Substitutions at the interface of an antibody Fv and a bacterial phosphatase

The starting design was an antibody Fv modelled against a protein tyrosine phosphatase from Bacillales, which it met with loops from both variable domains. All structures and changes in binding described here were computed, and none was measured in the laboratory.

Target sequence: MNILFVCTGNTCRSPMAEAIYNHLLPGDTAKSAGVFADEGANAASNTVKILQEKGIMIDHMSRSLEEEHVNWATLILTMTSGHKALVVNKFPWAADKIFTMKEYVNGNHEDLDVNDPYGGDMDVYRATYTELHGLIKKMSE

Starting design: VH: QVQLVQSGAEVKKPGASVKVSCKAFGYISKHTPIHWVRQAPGQGLEWVGWILLLSGLTKYAQKFQGRVTMTRDTSISTAYMELSRLRSDDTAVYYCARLERLGDPGESDVWGQGTMVTVSS VL: DIQMTQSPSSVSASVGDRVTIACRASQDIRNNLNWYQQRPGKAPQLLIYAASSLASGVPSRFSGSGSGTDFTLTINSLQPEDFATYYCQQAYDYQRTFGGGTKLEIK

Modelled complex:
Amino acid sequence: MNILFVCTGNTCRSPMAEAIYNHLLPGDTAKSAGVFADEGANAASNTVKILQEKGIMIDHMSRSLEEEHVNWATLILTMTSGHKALVVNKFPWAADKIFTMKEYVNGNHEDLDVNDPYGGDMDVYRATYTELHGLIKKMSE
Amino acid sequence: QVQLVQSGAEVKKPGASVKVSCKAFGYISKHTPIHWVRQAPGQGLEWVGWILLLSGLTKYAQKFQGRVTMTRDTSISTAYMELSRLRSDDTAVYYCARLERLGDPGESDVWGQGTMVTVSS
Amino acid sequence: DIQMTQSPSSVSASVGDRVTIACRASQDIRNNLNWYQQRPGKAPQLLIYAASSLASGVPSRFSGSGSGTDFTLTINSLQPEDFATYYCQQAYDYQRTFGGGTKLEIK
Repeated sequence: MNILFVCTGNTCRSPMAEAIYNHLLPGDTAKSAGVFADEGANAASNTVKILQEKGIMIDHMSRSLEEEHVNWATLILTMTSGHKALVVNKFPWAADKIFTMKEYVNGNHEDLDVNDPYGGDMDVYRATYTELHGLIKKMSE
Repeated sequence: QVQLVQSGAEVKKPGASVKVSCKAFGYISKHTPIHWVRQAPGQGLEWVGWILLLSGLTKYAQKFQGRVTMTRDTSISTAYMELSRLRSDDTAVYYCARLERLGDPGESDVWGQGTMVTVSS
Repeated sequence: DIQMTQSPSSVSASVGDRVTIACRASQDIRNNLNWYQQRPGKAPQLLIYAASSLASGVPSRFSGSGSGTDFTLTINSLQPEDFATYYCQQAYDYQRTFGGGTKLEIK
């Protein structure tokens, strides 16, 4: 499967999800992009640090979400319902492969959003890691 | 080599409910939705909804919202469609199917054999 | 919701004829259009996906064309096994909306 993770800036949540996915599921390929990303920015330092604590290496440059990424993906997983709405509105022809990560993994639930750790300390980033890791592990089962 | 095998024909009275099963034999990805499509006698195909085997996430056609419930049991590779408050115009053959998806070119559909549901007073 | 309109509702033709079936979407669906064949008493079978791509094992006498709102299925040199009902299906949103069908009958 070709999995595309989407957040706002492509520096915190979606690069973390990408790195975890590629580490746990090496038979698949994950990529990430941001709906409002600067091109070529590094992953957030706390994203890199939490992944290093878990033995996961990351070499990331942020990228803006483009039609090429959407065409490449077999599945698009957004970090929030707001991201899902933006991606569906911009690429409506791909709507049947665009979900929030939480709705895709947990089903019909009210809790659809992975909280933005931006501006938080390592405890906030560790909580985000734990949530994303749990969700990705369920995708492999 | 995937097969979808459905439960047998049902005869129901108006106001009753019916639950149709769809069992997968062979490998089917949990990431692939199982769709339900019906066809009234002499009529066209009508999409009812789908269920994702991974999580039980569902999407229903607006026409069936509030009357249809789709579930699955992953331990026996089986999806279910339940339709409540049956009317005579619910008389149809009900199919389950794995339909072709964007991003998986050349993958063929797999359809169940269909289940006739007859609603008569 | 996206509505799919098929025409004609039926057509009579002979073996060896060329037949064209039209499908129109109520909004732009790009190339997210499939074609199905259904023989009496059988489940539908996929013929064409992504408007113009042949499904595995489908003979080359079948072809699909179009994009946006207007789509066409063409059958060149009809064979006896081609007398069936044909449906278009949109795959643009999470729904799978079918057209009303076109019954192809032997003349």

Binder residues carry H: (heavy) or L: (light), and target residues have no prefix. Numbering is sequential along each chain.

In CDR-H1, H:Lys30 rested on Glu141, while H:His31 lay against Met1 and hydrogen-bonded to Tyr104 and the Met139 backbone. CDR-H2 covered Phe99 and much of the stretch from Glu103 to Asn108. The light chain met Glu67, Pro92 and Trp93. Each trial was compared with the best design so far, the parent sequence, and its substitutions were kept only if predicted binding improved.

Trial 1 combined L:Arg30Ile and L:Asn32Leu in CDR-L1. The arginine had formed a salt bridge with Glu67 and leaned on Trp93, which the asparagine only grazed. In the presence of both substitutions, predicted binding appeared greatly diminished. Isoleucine still met Trp93 and leucine hardly reached it, so the salt bridge was probably lost for little in return.

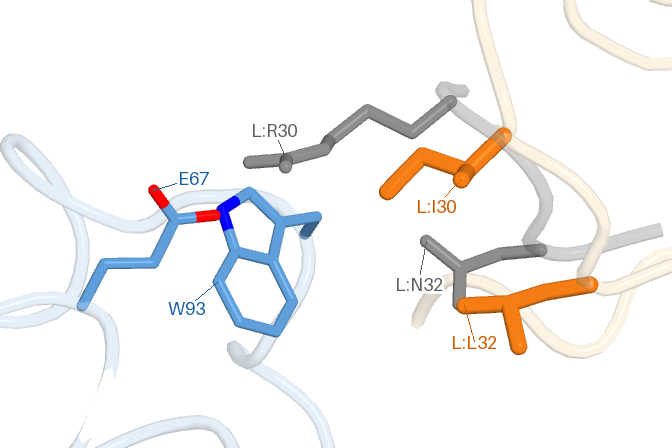
L:Arg30Ile and L:Asn32Leu beside Glu67 and Trp93, with old side chains gray, new ones orange and target residues blue. Only one of the repeated predictions is pictured each time, with dashes for its possible hydrogen bonds; a bond that most other predictions lack is treated as absent in the text.

Trial 2 paired H:Gly56Glu in CDR-H2 with L:Tyr92Leu in CDR-L3. The glycine had brushed Asn108; the tyrosine had covered Pro92 and Trp93 and hydrogen-bonded to the latter's backbone. The changes seemed to do essentially nothing to modelled binding. Glutamate remained peripheral, and leucine kept only the packing against Trp93. That packing may have been the tyrosine's main contribution, although opposing effects could have cancelled.

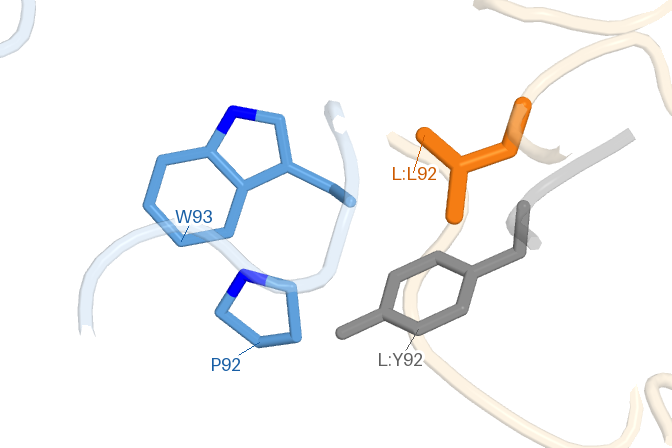
L:Tyr92Leu with target Pro92 and Trp93.

Trial 3 introduced H:Gly56Tyr, at the edge of Asn108, and H:Gly103Gln, at a CDR-H3 position without steady target contact. The expected effect on affinity was strongly detrimental. Tyrosine skimmed Gly107 and Asn108, glutamine reached Thr74 and Lys97, and H:Leu57 lost contact with Gly107. Replacing glycine restricts a backbone, so either substitution may have strained its loop.

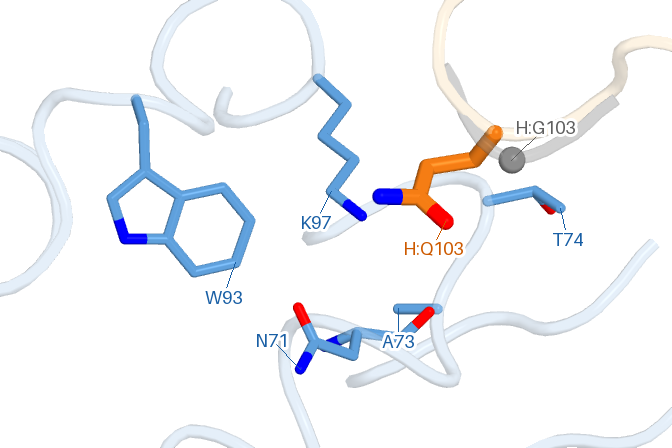
H:Gly103Gln with target residues including Thr74, Trp93 and Lys97.

Trial 4 made L:Arg30Met alone, replacing the partner of Glu67 and Trp93. When this was tried, binding dropped sharply, according to the model. Methionine preserved the Trp93 contact but, being neutral, could not form the salt bridge. A long, flexible side chain was apparently insufficient without the positive charge.

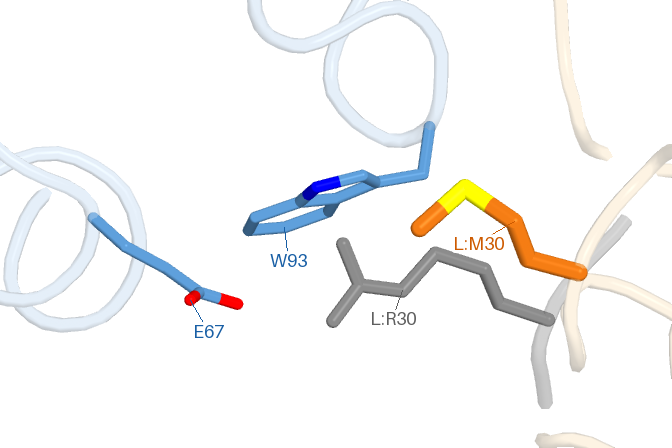
L:Arg30Met with target Glu67 and Trp93.

Trial 5 joined H:Gly56Pro with L:Tyr94Leu, at positions in marginal contact with Asn108 and Asp96, respectively. With these present, computed binding appeared much weaker, and the Fv could not be placed reliably on the target. Proline's rigid ring may have distorted CDR-H2, but its effect could not be separated from the loss of the tyrosine.

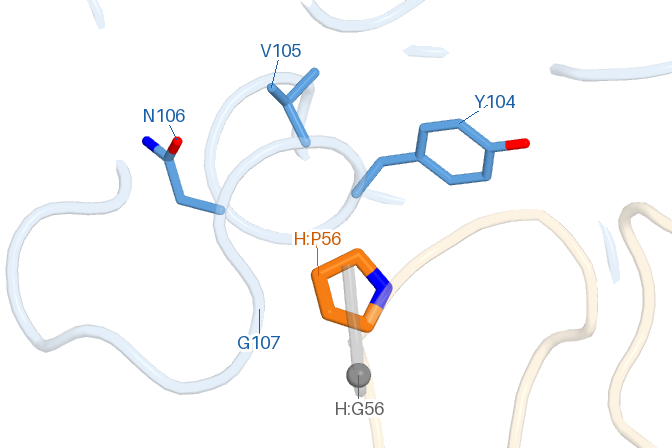
H:Gly56Pro with the target segment from Tyr104 to Gly107.

Trial 6 removed two CDR-H3 charges through H:Glu100Val and H:Asp104Gly. The glutamate had no persistent target contact, and the aspartate only just reached Thr74. The changes seemed to hurt predicted binding. Neither new residue engaged the target steadily, while the H:Gly56 backbone gained a hydrogen bond to Asn108. These contacts did not explain the decline.

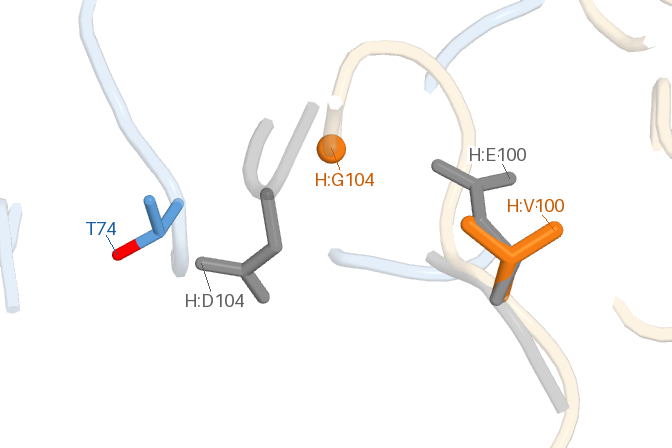
H:Glu100Val and H:Asp104Gly with target Thr74.

Trial 7 tested H:Ser55Asn in CDR-H2, where serine had hydrogen-bonded to the Tyr104 backbone and nestled against Val105. The predicted effect on affinity was severely detrimental. No dependable arrangement of the complex emerged. Asparagine is also polar, but its larger amide probably could not reproduce the short reach and geometry of the hydroxyl.

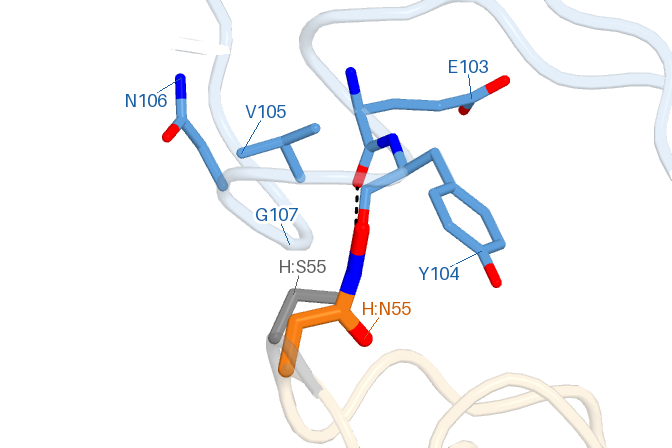
H:Ser55Asn with the target segment from Glu103 to Gly107.

Trial 8 replaced the same serine, beside Tyr104 and Val105, through H:Ser55Phe. With this substitution tried, modelled binding fell steeply, and the position of the Fv became uncertain. A phenyl ring cannot replace the hydroxyl's hydrogen bond and was probably too bulky so near the target backbone.

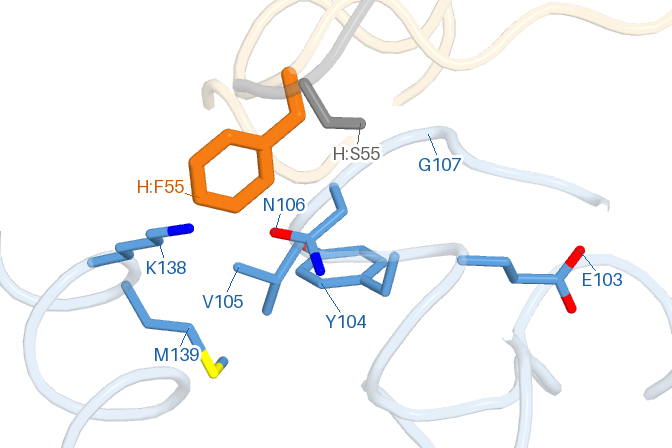
H:Ser55Phe with target Glu103 to Gly107, Lys138 and Met139.

Trial 9 combined H:Leu54Val and H:Ser55Tyr, altering two residues that had met Tyr104. In their presence, predicted binding appeared greatly reduced, and no trustworthy contacts could be assigned. Shortening the leucine may have contributed, but the result agreed with the single substitutions in suggesting little room at H:Ser55.

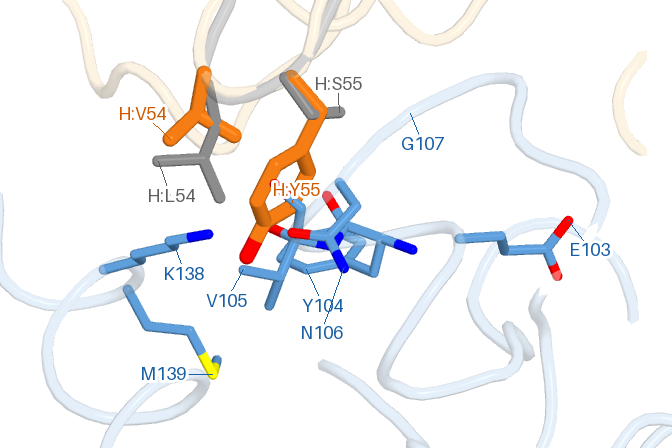
H:Leu54Val and H:Ser55Tyr laid onto the pose of the parent sequence, with target Glu103 to Gly107, Lys138 and Met139.

Trial 10 made H:Leu57Val, shortening a side chain that had spanned Phe99, Glu103 and Gly107. The change seemed to hurt computed binding badly, leaving no well-defined complex. Valine is hydrophobic too, but it branches nearer the backbone and probably lacked the reach to fill this site.

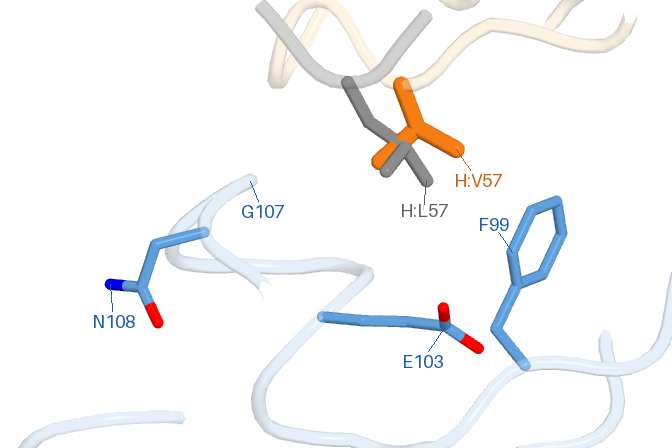
H:Leu57Val with target Phe99, Glu103, Gly107 and Asn108.

Trial 11 introduced L:Arg30Tyr and L:Asn32Phe, where arginine had engaged Glu67 and Trp93 and asparagine had brushed Trp93. The expected effect on affinity was detrimental. Tyrosine met Trp93 without the salt bridge, and phenylalanine found no steady partner. Elsewhere, H:Leu54 reached Met139 and the H:Gly56 backbone hydrogen-bonded to Asn108. These gains, or aromatic packing, may explain why the loss was milder than with the other L:Arg30 replacements.

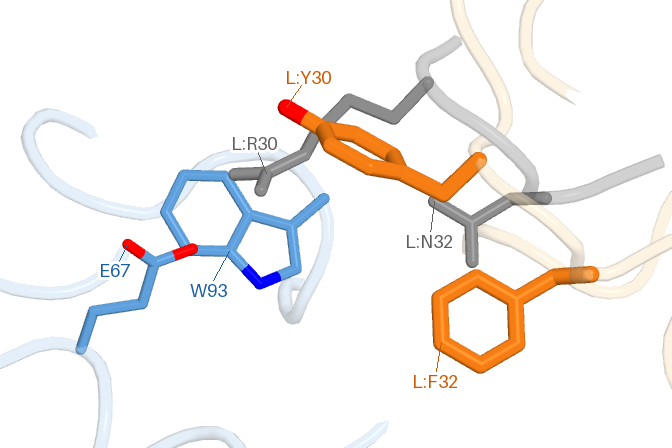
L:Arg30Tyr and L:Asn32Phe with target Glu67 and Trp93.

Trial 12, also made from the starting design, paired H:Thr58Tyr with L:Ala91Leu. Threonine had hydrogen-bonded to Asn108, and alanine had lain at the fringe of Asp96. When the pair was tried, binding rose, according to the model, and both entered the parent sequence. Tyrosine lay against Asn108; leucine still scarcely met Asp96, but L:Arg96 gained a salt bridge to that residue. The broader aromatic surface, a repositioning of CDR-L3, or both could have been responsible.

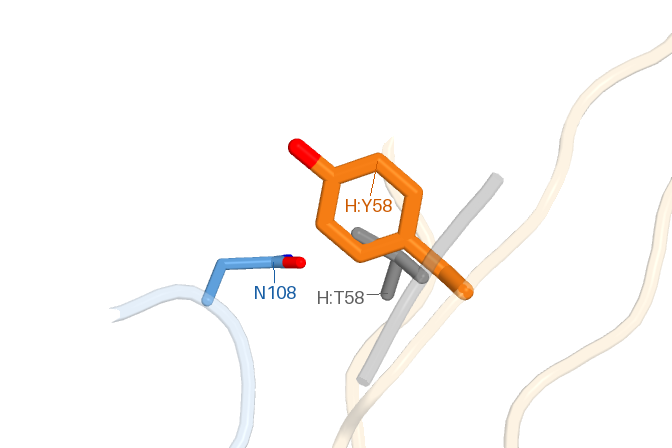
H:Thr58Tyr with target Asn108.

Trial 13 made L:Asp93Gly, at a CDR-L3 position with no lasting target contact. In its presence, predicted binding appeared enhanced, and it was carried forward. The glycine backbone hydrogen-bonded to the backbone of Trp93. Added flexibility may have let the loop approach more closely, and removing a negative charge in the vicinity of Asp96 may also have helped.

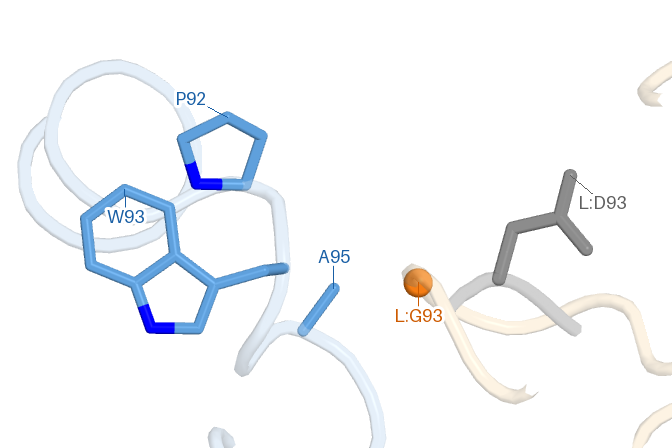
L:Asp93Gly with target Pro92, Trp93 and Ala95.

Trial 14 tested H:Pro33Phe in CDR-H1, where proline had made no consistent contact with the target. The change seemed to help modelled binding and was retained. Phenylalanine joined H:Trp50 and H:Leu57 around Phe99, plausibly burying more nonpolar surface. H:Arg101 gained a hydrogen bond to the Thr74 backbone, and L:Asn32 replaced L:Gly93 as a partner of the Trp93 backbone, suggesting a wider adjustment of the interface.

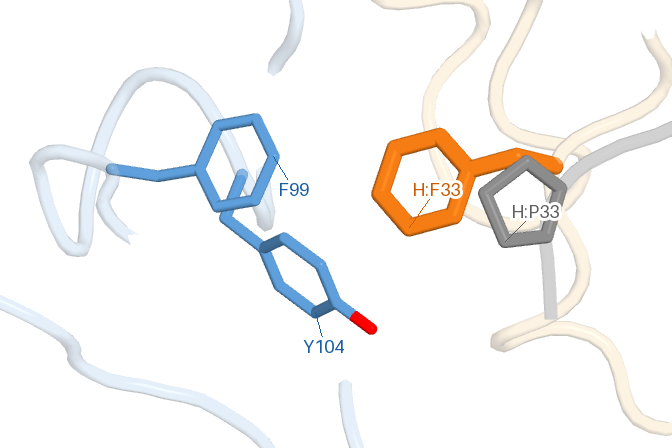
H:Pro33Phe with target Phe99 and Tyr104.

The best design in the series carried H:Pro33Phe, H:Thr58Tyr, L:Ala91Leu and L:Asp93Gly, and was predicted to bind far better than the start. In its confidently modelled interface, L:Gly93 made a backbone hydrogen bond with Pro92, and L:Tyr94 rested on Ala95.

Final design: VH: QVQLVQSGAEVKKPGASVKVSCKAFGYISKHTFIHWVRQAPGQGLEWVGWILLLSGLYKYAQKFQGRVTMTRDTSISTAYMELSRLRSDDTAVYYCARLERLGDPGESDVWGQGTMVTVSS VL: DIQMTQSPSSVSASVGDRVTIACRASQDIRNNLNWYQQRPGKAPQLLIYAASSLASGVPSRFSGSGSGTDFTLTINSLQPEDFATYYCQQLYGYQRTFGGGTKLEIK

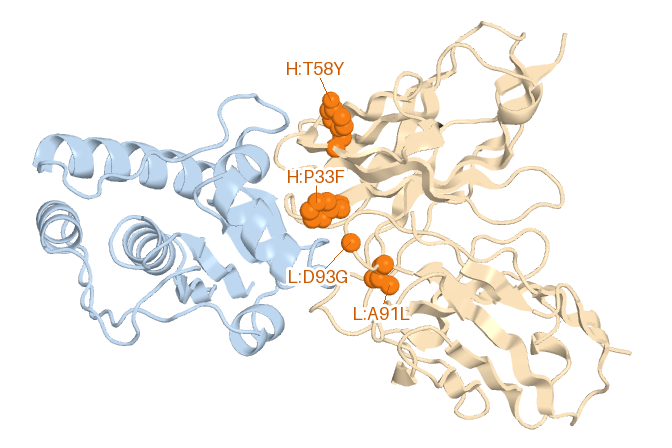
The whole final complex, with the target pale blue, the binder pale orange and side chains that differ from the start as orange spheres.

For this target, the predictions favored aromatic and aliphatic side chains around Phe99, supplied by H:Phe33, H:Trp50 and H:Leu57, and the small hydroxyl of H:Ser55 against the Tyr104 backbone. H:His31, H:Leu52 and H:Leu54 covered Tyr104, although none was tested alone. On the light chain, they favored the positive charge of L:Arg30 opposite Glu67, packing against Trp93 from L:Tyr92 or a leucine in its place, and a flexible L:Gly93. H:Tyr58 at Asn108 and L:Leu91 were favored as a pair, accompanied by the salt bridge from L:Arg96 to Asp96.

The predictions argued against neutralizing L:Arg30, enlarging H:Ser55 or shortening H:Leu57. On evidence from paired substitutions only, they also suggested caution with proline or tyrosine at H:Gly56, with leucine at L:Tyr94, and with replacing H:Glu100, H:Gly103 or H:Asp104, however little those residues touched the target in the starting design.